User: The target is 50S ribosomal protein L22 from Thermoproteaceae, and the binder is a nanobody.
Target sequence: MPSPLVLHRLLAVRSLALRRGVWFRVRPAARALIDAVIIHLRRGGRVKSPALIDALKRAVEEALSLAAPLRVKAKALGYAIAAKLGITVDEERAIALGIQWINTPKRYRGEMLLTWTVAP
Starting nanobody sequence: EVQLVESGGGVVQPGGSLRLSCAASGSISGLLLMAWYRQAPGKQRELVALIFAGGLTDSADSVKGRFTISRVNAKDTVYLQMNSLRPEDTALYYCYMLIYRGGDYPDYWGQGTLVTVSS

This is the structural model for those sequences.
């Protein structure tokens, strides 16, 4: 990716995590890496090393997984579950399904999903 | 496993200089960066300076122009040259290393070396 687009993306991820109050819950190594690369790119540097790129992608994924609001995470998850079940859902139903799945202990998830496939 | 050993801390008068050293030992492959952090009594640990494996450096605004991080020619040893020291620089200084290994990026901390700036 071009360096300006990478920088903008990293700043957006960091800002989102800060706004959601979860930045300091992100693993210290991931925070250190994201902040270091932001500094590097602001000085006109480039991200060329495959190891650095792979580490950065993982750190961003970790930060996004904590920073995404519950509704955004639930929506993405709900659409994925709906697709595997072969059902069509709108945005609000996707969010509801995702929230219910997140809150359902693993041993009860099969039973919970049946309520979505056999709705009256 | 990586071990970091700091040295060079001590007591110095305001305006003085110190040079901190950090030697890394163990099997080191996949270095991403090394850094110095510090923690003053009652405060959060904060980044002081960093150096990427490729040689680029940066430092916190509070020490910019006064502190310089450097690394000796492909060795896993870093230095922090601290000039124009102030009482607010008094802290325990930690060496930090971040590597990429096996699809993860583990970090390592040194034990810290104490810097005291007082008259």
């Amino acid at each position: 990716m071009p360096s300006p687009l990478v920088l903008h993306r990293l700043l957006a991820v960091r800002s989102l995590a800060l706004r959601r109050g979860v930045w300091f819950r992100v693993r210290p190594a991931a925070r250190a890496l994201i902040d270091a690369v932001i500094i590097h790119l602001r000085r006109g540097g480039r991200v060329k090393s495959p190891a650095l790129i792979d580490a950065l992608k993982r750190a961003v994924e970790e930060a996004l997984s904590l920073a995404a609001p519950l509704r955004v995470k639930a929506k993405a998850l709900g659409y994925a579950i709906a697709a595997k079940l072969g059902i069509t859902v709108d945005e609000e139903r996707a969010i509801a399904l995702g929230i219910q799945w997140i809150n359902t202990p693993k041993r009860y998830r099969g039973e919970m999903l049946l309520t979505w496939t056999v709705a009256p | 496993e990586v071990q970091l050993v700091e040295s060079g801390g001590g007591v110095v008068q305001p305006g003085g200089s110190l040079r901190l050293s950090c030697a890394a030992s163990g099997s080191i492959s996949g270095l991403l960066l090394m850094a110095w952090y510090r923690q003053a009594p009652g405060k959060q640990r904060e980044l002081v300076a960093l150096i990427f494996a490729g040689g680029l450096t940066d430092s916190a605004d509070s020490v910019k122009g006064r502190f310089t991080i450097s690394r000796v020619n492909a060795k896993d040893t870093v230095y922090l040259q601290m000039n124009s020291l102030r009482p607010e620089d008094t802290a325990l200084y930690y060496c930090y290393m971040l590597i990429y290994r096996g699809g993860d990026y583990p970090d390592y901390w040194g034990q810290g070396t104490l810097v005291t700036v007082s008259s």
Structures and outcomes alike are computed, not measured: the effect of each sequence change is inferred from how a structure prediction model scores the interface.

Counting sequentially along each chain, the nanobody's Asp107 sits in CDR3. What does the D107M variant do?

Reply: D107M is predicted to impair binding severely, so the starting design remains the best design so far. Asp107 packs against the target's Ala29. With Met there, the model no longer settles on a trustworthy arrangement, so no new contacts can be read. The longer, uncharged side chain may not suit this spot.

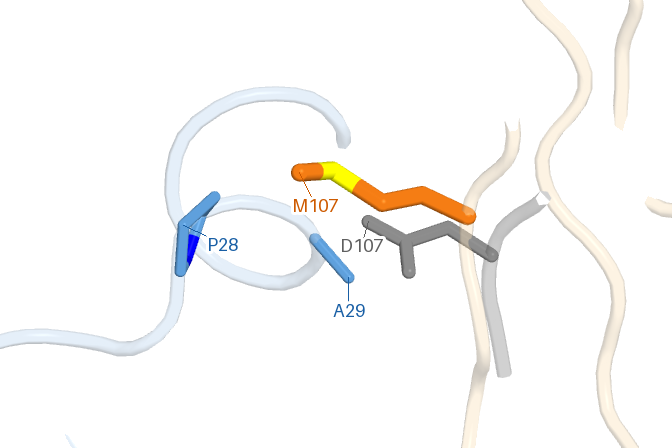
D107M in close-up, with the old side chain in gray, the new one in orange and the target's Pro28 and Ala29 in blue. In every panel, a dashed line is a polar contact in that particular model; the text counts only contacts that most of the models share.

User: Tyr100 is also in CDR3. What happens with Y100V, a much smaller side chain without the ring?

Reply: This variant, too, is predicted to impair binding by a wide margin, and it is not kept. Tyr100 lies against the target's Ala51, Asp54 and Ala55. Val leaves no reliable pose to compare. A likely reason is that it is too small to cover the same surface.

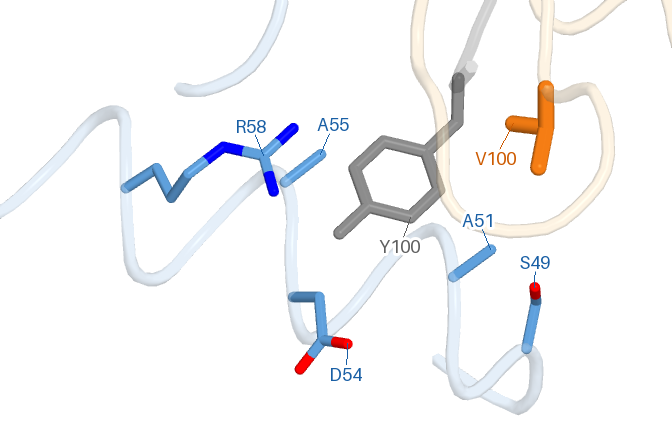
Y100V beside the target's Ala51, Asp54 and Ala55.

User: And D104E in CDR3, which keeps the negative charge but lengthens the side chain?

Reply: The model predicts a large loss of binding, and the starting design stands. Asp104 forms a salt bridge with the target's Arg27 while sitting near the like-charged Glu62. The Glu variant has no dependable pose, so whether it could still pair with Arg27 is unknown. Since the charge is unchanged, the extra length is the likelier problem.

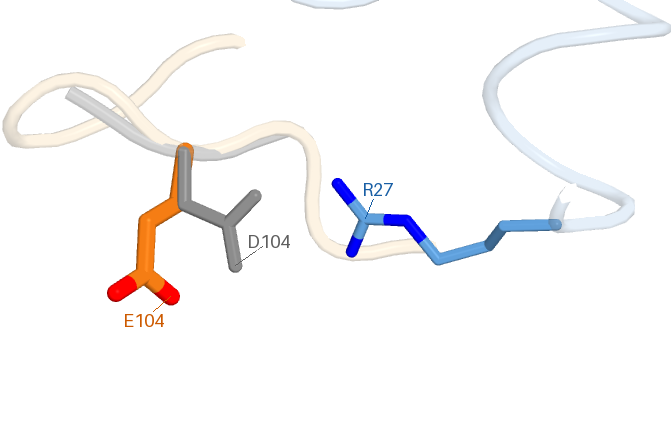
D104E near the target's Arg27, with the variant laid onto the earlier design's pose.

User: The next variant has two mutations: L33T in CDR1 and Y105M in CDR3. How does the pair fare?

Reply: Together they are predicted to impair binding severely, and neither is carried forward. The nanobody's Leu33 makes only slight contact with the target's Ala36. Tyr105 does much more: it hydrogen-bonds to Arg27 and Glu62 and packs on Arg27, Ala29, Ala30, Ala55, Arg58 and Ala59. The variant's interface can't be modelled with confidence. Losing Tyr105 looks the more costly change, but the pair doesn't separate the two effects.

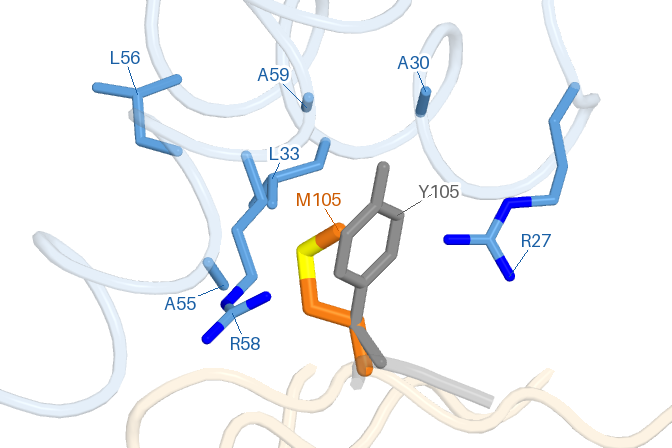
Y105M among target residues including Arg27, Ala30, Arg58 and Ala59, with the variant laid onto the earlier design's pose.

User: In CDR2, what does F52I do, trading an aromatic ring for a branched aliphatic chain?

Reply: F52I is predicted to improve binding, and it becomes part of the best design so far. Phe52 packs on the target's Ala36 and His40. Ile52 keeps both and adds Val37 and Leu52. Elsewhere, the nanobody's Leu33 now packs on Ala36, while Tyr105 loses its packing on Arg58. The compact aliphatic chain probably fits better among these mostly nonpolar neighbors.

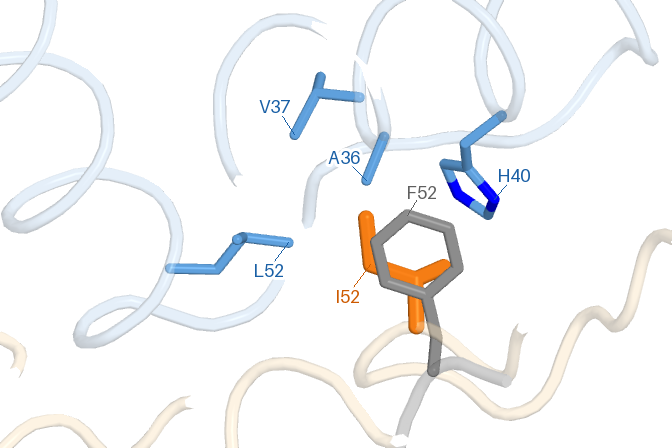
F52I against the target's Ala36, Val37, His40 and Leu52.

User: With Ile52 in place, consider a double variant: L32S in CDR1 and Y100N in CDR3.

Reply: That pair is predicted to impair binding severely, so both residues stay as they were. Leu32 packs on the target's Ala51 and Leu52. Tyr100 covers Ala51, Asp54 and Ala55, and in the current design also hydrogen-bonds to Asp54. No confident complex emerges for the variant. Both replacements are smaller and polar, which could cost nonpolar packing, but their separate shares are unknown.

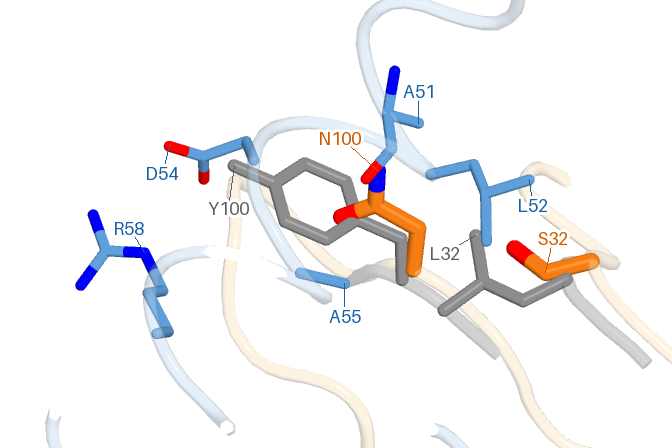
L32S and Y100N near the target's Ala51, Leu52, Asp54 and Ala55, with the variant laid onto the earlier design's pose.

User: What about Y100H alone, which keeps a ring at that CDR3 position?

Reply: Y100H is predicted to impair binding strongly, and the best design so far is unchanged. Tyr100's packing on the target's Ala51, Asp54 and Ala55, and its hydrogen bond to Asp54, have no readable counterpart in the variant, whose pose is uncertain. His is aromatic but smaller and more polar than Tyr, so a ring alone may not be enough.

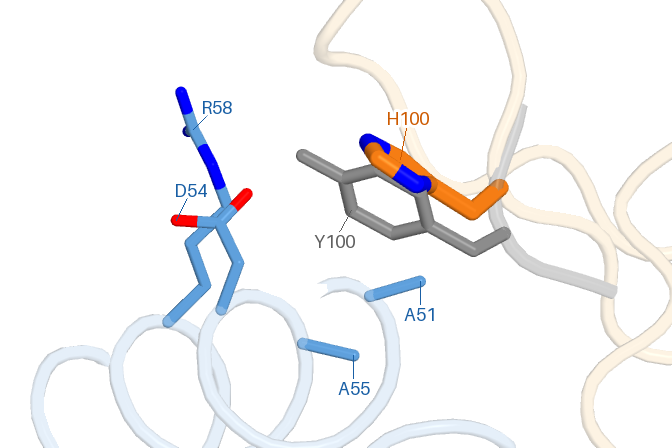
Y100H beside the target's Ala51, Asp54 and Ala55.

User: Now two mutations to Glu: D58E in CDR2 and Y105E in CDR3.

Reply: The double variant is predicted to impair binding, though less drastically than many of the others, and it is set aside. Glu58 keeps Asp58's salt bridge with the target's Arg43 and its packing on Ile39 and Arg43, and adds packing and a hydrogen bond to His40. Glu105 gains a salt bridge with Arg58 but gives up Tyr105's broad packing and its hydrogen bonds to Arg27 and Glu62. Asp104 also loses its salt bridge with Arg27. The losses around position 105 are the likelier cause, though the two mutations aren't tested apart here.

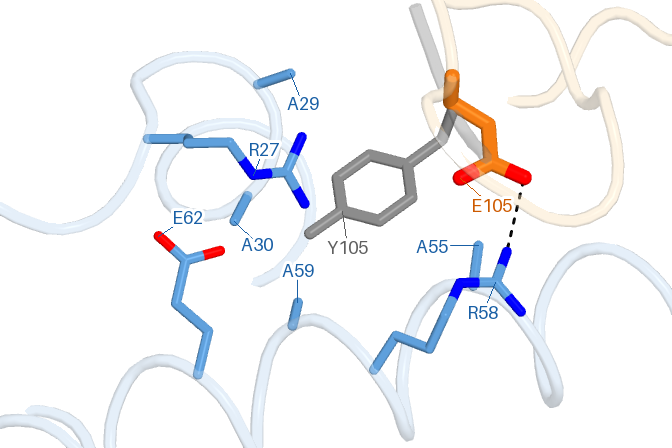
Y105E among target residues including Arg27, Ala30, Arg58 and Glu62.

User: Y100V was first tried with Phe52. What does it do now that Ile52 is present?

Reply: It is again predicted to impair binding severely, so Tyr100 stays. The new neighbor at position 52 doesn't rescue it. Val can't replace Tyr100's hydrogen bond to the target's Asp54, and it offers less surface to Ala51 and Ala55. The variant's own contacts remain unresolved.

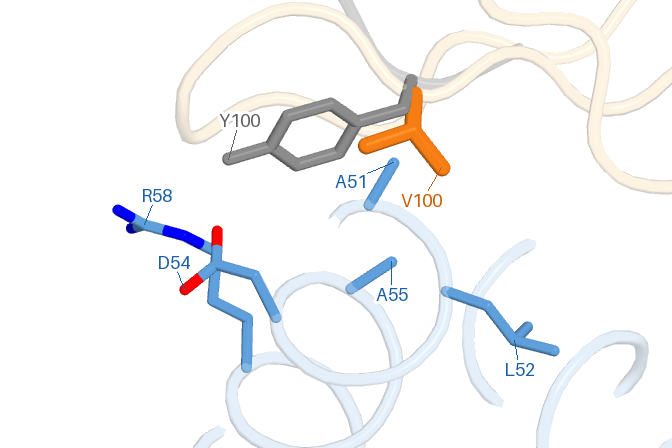
Y100V near the target's Ala51, Asp54 and Ala55, with the variant laid onto the earlier design's pose.

User: Could a long, positively charged side chain work there, as in Y100R, with the target's Asp54 close by?

Reply: Y100R is predicted to impair binding by a large margin, and it is not adopted. Tyr100 packs on Ala51, Asp54 and Ala55 and hydrogen-bonds to Asp54. The Arg variant yields no reliable pose, so any pairing with Asp54 can't be confirmed. Opposite charge nearby evidently doesn't make up for losing Tyr in the model, perhaps because two of the three neighbors are nonpolar alanines.

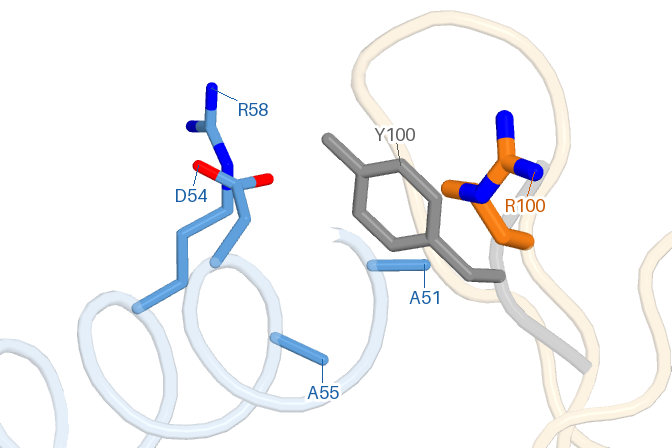
Y100R beside the target's Ala51, Asp54, Ala55 and Arg58.

User: Back in CDR2, what does D58Y do, replacing a charged side chain with a large aromatic one?

Reply: D58Y is predicted to improve binding and joins F52I in the best design so far. Asp58 packs on the target's Ile39 and Arg43 and forms a salt bridge with Arg43. Tyr58 gives up that salt bridge but keeps the packing, extends it to His40 and hydrogen-bonds to His40. The broader aromatic contact may outweigh the lost charge pairing. Small shifts elsewhere include Ile52 losing its contact with Leu52.

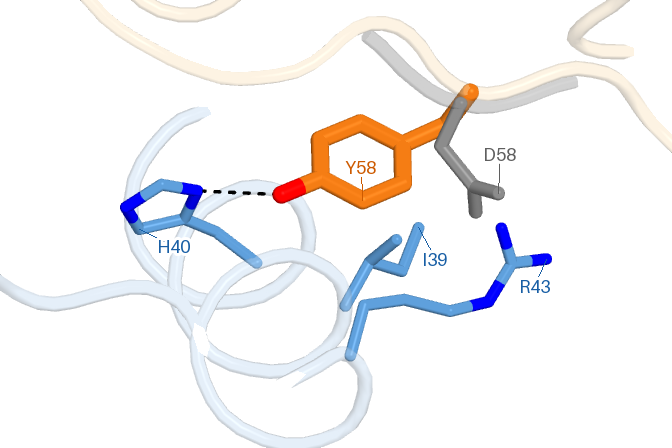
D58Y against the target's Ile39, His40 and Arg43.

User: At position 100 again, what about Y100I, which is larger than Val but still aliphatic?

Reply: Y100I is predicted to impair binding, plainly but less severely than the other single mutations at this position. This time there is a pose to read. Ile100 only grazes the target's Ala51, losing the packing on Asp54 and Ala55 and the hydrogen bond to Asp54. New contacts elsewhere, such as a hydrogen bond from Tyr105 to the backbone of Ala59, don't compensate. Tyr100 is retained.

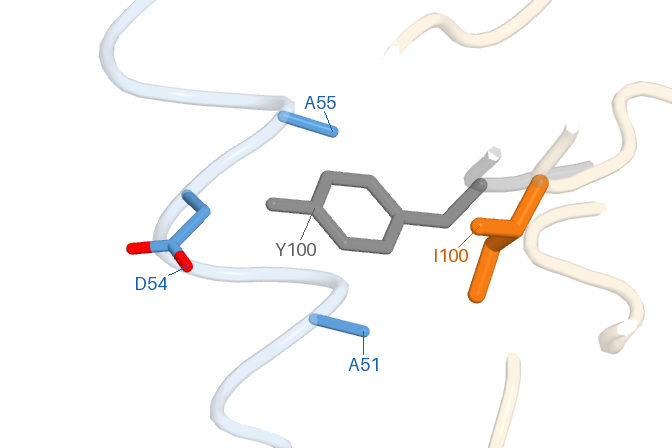
Y100I beside the target's Ala51, Asp54 and Ala55.

User: What does Y105N do in CDR3, on its own?

Reply: It is predicted to impair binding severely, and Tyr105 is kept. Tyr105 hydrogen-bonds to the target's Arg27 and Glu62 and packs on Arg27, Ala29, Ala30, Ala55 and Ala59. No trustworthy pose shows what Asn105 would touch. Asn is polar but small and lacks a ring, so it probably can't fill the same space.

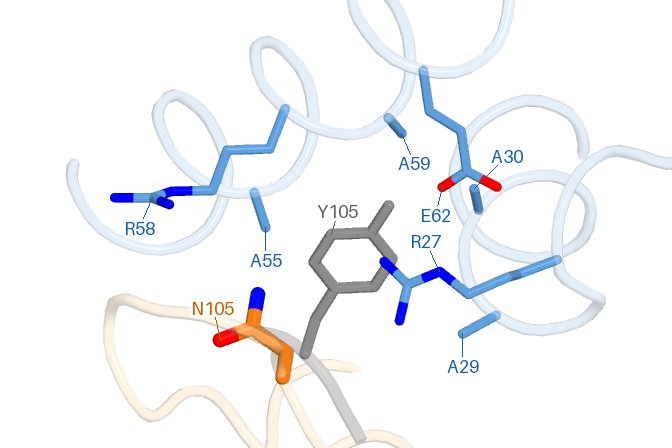
Y105N among target residues including Arg27, Ala30, Ala59 and Glu62.

User: And Y105D, which brings a negative charge to the same place?

Reply: Y105D is also predicted to impair binding severely, so it is dropped. Asp105 does form a salt bridge with the target's Arg58, but Tyr105's packing and its hydrogen bonds to Arg27 and Glu62 disappear. The nanobody's Asp104 loses its salt bridge with Arg27 as well. One new charge pair seems a poor exchange for that much contact.

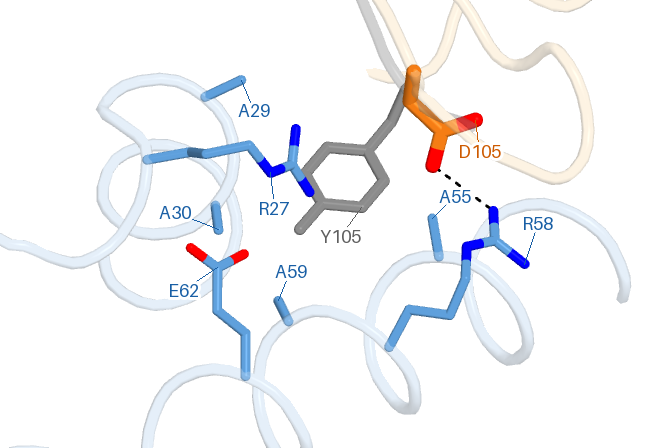
Y105D among target residues including Arg27, Ala30, Arg58 and Glu62.

User: Next, two CDR3 mutations together: L98I and G103D.

Reply: The pair is predicted to improve binding, and both mutations enter the best design so far, alongside F52I and D58Y. Ile98 keeps Leu98's packing on the target's Ala29 and Leu33. At position 103, Gly's backbone hydrogen bond to Arg58 is lost, and Asp103 touches Arg58 only lightly. The nanobody's Leu33 regains packing on Ala36. The contacts don't clearly explain the gain, and the credit can't be divided between the mutations.

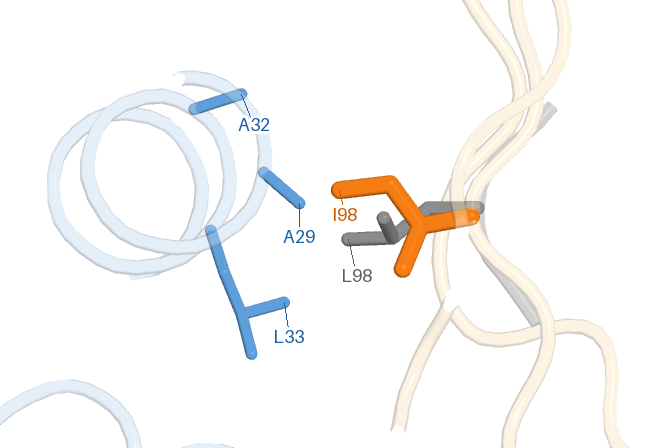
L98I against the target's Ala29, Ala32 and Leu33.

User: How does the double variant L32M and Y96M do, in CDR1 and CDR3?

Reply: It is predicted to impair binding severely, and neither mutation is kept. Met32 holds Leu32's packing on the target's Ala51 and Leu52 and even reaches Leu33 and Ala55. Met96 makes weaker contact with Ala32 than Tyr96 does. In CDR2, Ile52 loses His40 and Tyr58 loses Arg43. Those losses may contribute, but the contacts don't show which mutation is responsible.

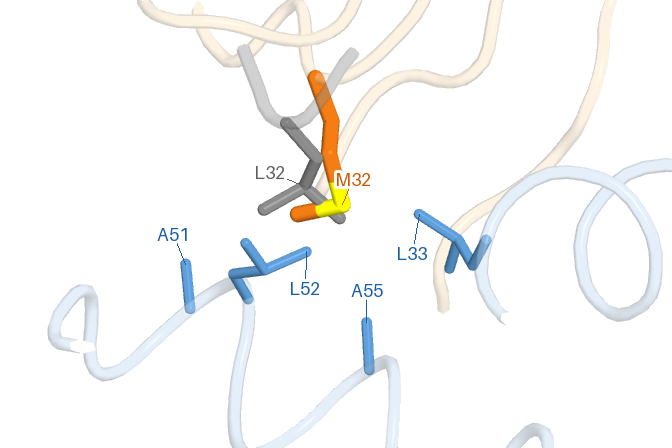
L32M near the target's Leu33, Ala51, Leu52 and Ala55.

User: What about L32W alone, a much bulkier nonpolar group in CDR1?

Reply: L32W is predicted to impair binding severely, so Leu32 remains. Leu32 packs neatly on the target's Ala51 and Leu52, whereas the Trp variant gives no pose firm enough to interpret. Trp is nonpolar too, so its bulk is the likelier difficulty.

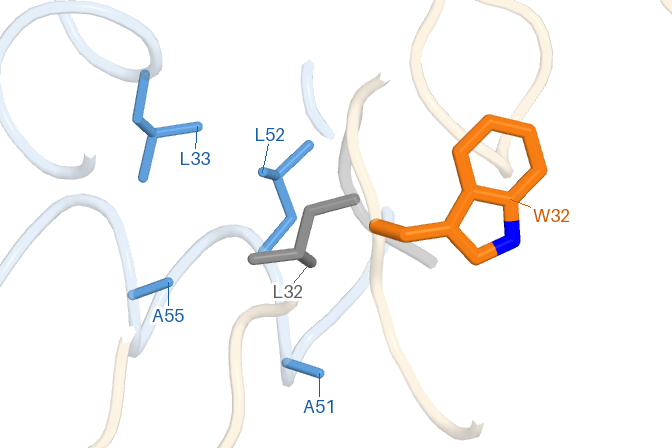
L32W near the target's Leu33, Ala51, Leu52 and Ala55.

User: At the newly changed position 103, what does D103N do by removing the charge?

Reply: D103N is predicted to leave binding essentially unchanged, so Asp103 stays in the best design so far. Asp103 lightly touches the target's Arg58, while Asn103 makes a backbone hydrogen bond to it. The negative charge at this position therefore seems to matter little.

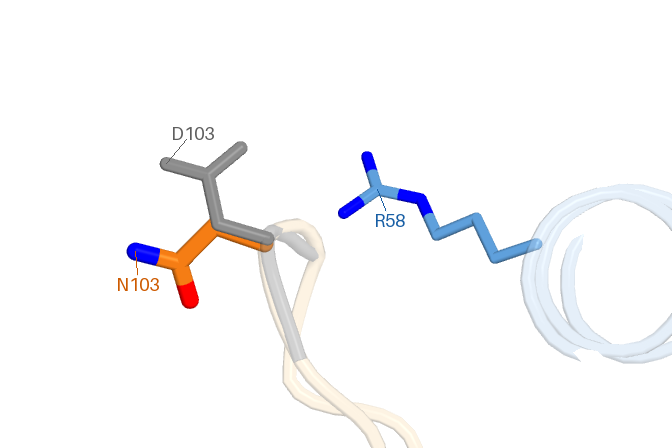
D103N beside the target's Arg58.

User: And a double variant in CDR3, Y100R with D104W?

Reply: Together they are predicted to impair binding severely, and both are rejected. Arg100 keeps packing on the target's Ala51 but loses Asp54 and Ala55, along with the hydrogen bond to Asp54. Trp104 packs on Arg27 but can't form Asp104's salt bridge with it. Tyr105 also loses its hydrogen bond to Glu62. Y100R is harmful alone in an earlier background; the share due to D104W is unknown.

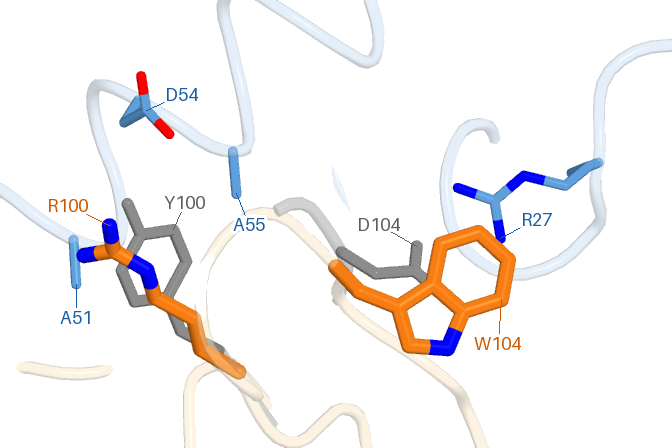
Y100R and D104W near the target's Arg27, Ala51, Asp54 and Ala55.

User: Which design is best overall?

Reply: The best overall carries F52I, D58Y, L98I and G103D, and is predicted to bind far better than the starting nanobody.
Final nanobody sequence: EVQLVESGGGVVQPGGSLRLSCAASGSISGLLLMAWYRQAPGKQRELVALIIAGGLTYSADSVKGRFTISRVNAKDTVYLQMNSLRPEDTALYYCYMIIYRGDDYPDYWGQGTLVTVSS

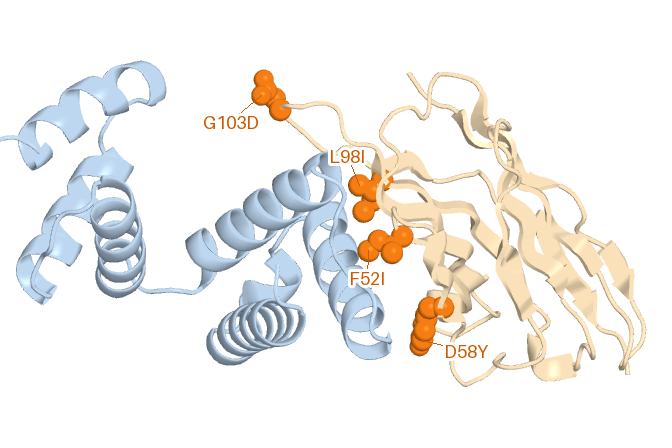
The whole final complex, with the target in pale blue, the nanobody in pale orange and the side chains that differ from the start as orange spheres.

User: What, then, does this target want from a binder?

Reply: The predictions favor a mostly nonpolar surface against the target's alanine-rich helices, with a few well-placed polar contacts.

CDR3 carries much of it. Position 105 needs Tyr, which packs around Ala29, Ala30, Ala55 and Ala59 and hydrogen-bonds to Glu62. Asn and Asp each fail there alone; Glu and Met fail in pairs. Position 100 also favors Tyr, against Ala51, Asp54 and Ala55: Val, His, Arg and Ile all do worse alone. Phe isn't tried at either position, so the value of the hydroxyl itself remains open. Position 104 favors Asp, paired with Arg27; lengthening it to Glu is harmful. Asp107 is best left alone, at least in preference to Met.

In CDR2, position 52 favors compact, aliphatic Ile over Phe, near Ala36, Val37 and His40. Position 58 favors Tyr over Asp, resting on Ile39 and Arg43, even at the cost of a salt bridge. In CDR1, Leu32 suits Ala51 and Leu52, and Trp should be avoided.

Some advice is less certain. Ile98 and Asp103 arrive together, so their separate value is unknown, though Asn serves about as well as Asp at 103. Tyr96 is challenged only alongside a change at Leu32.

The broader caution is against trading wide packing for a single charge: new salt bridges to Arg58 from position 105 don't rescue the predicted binding.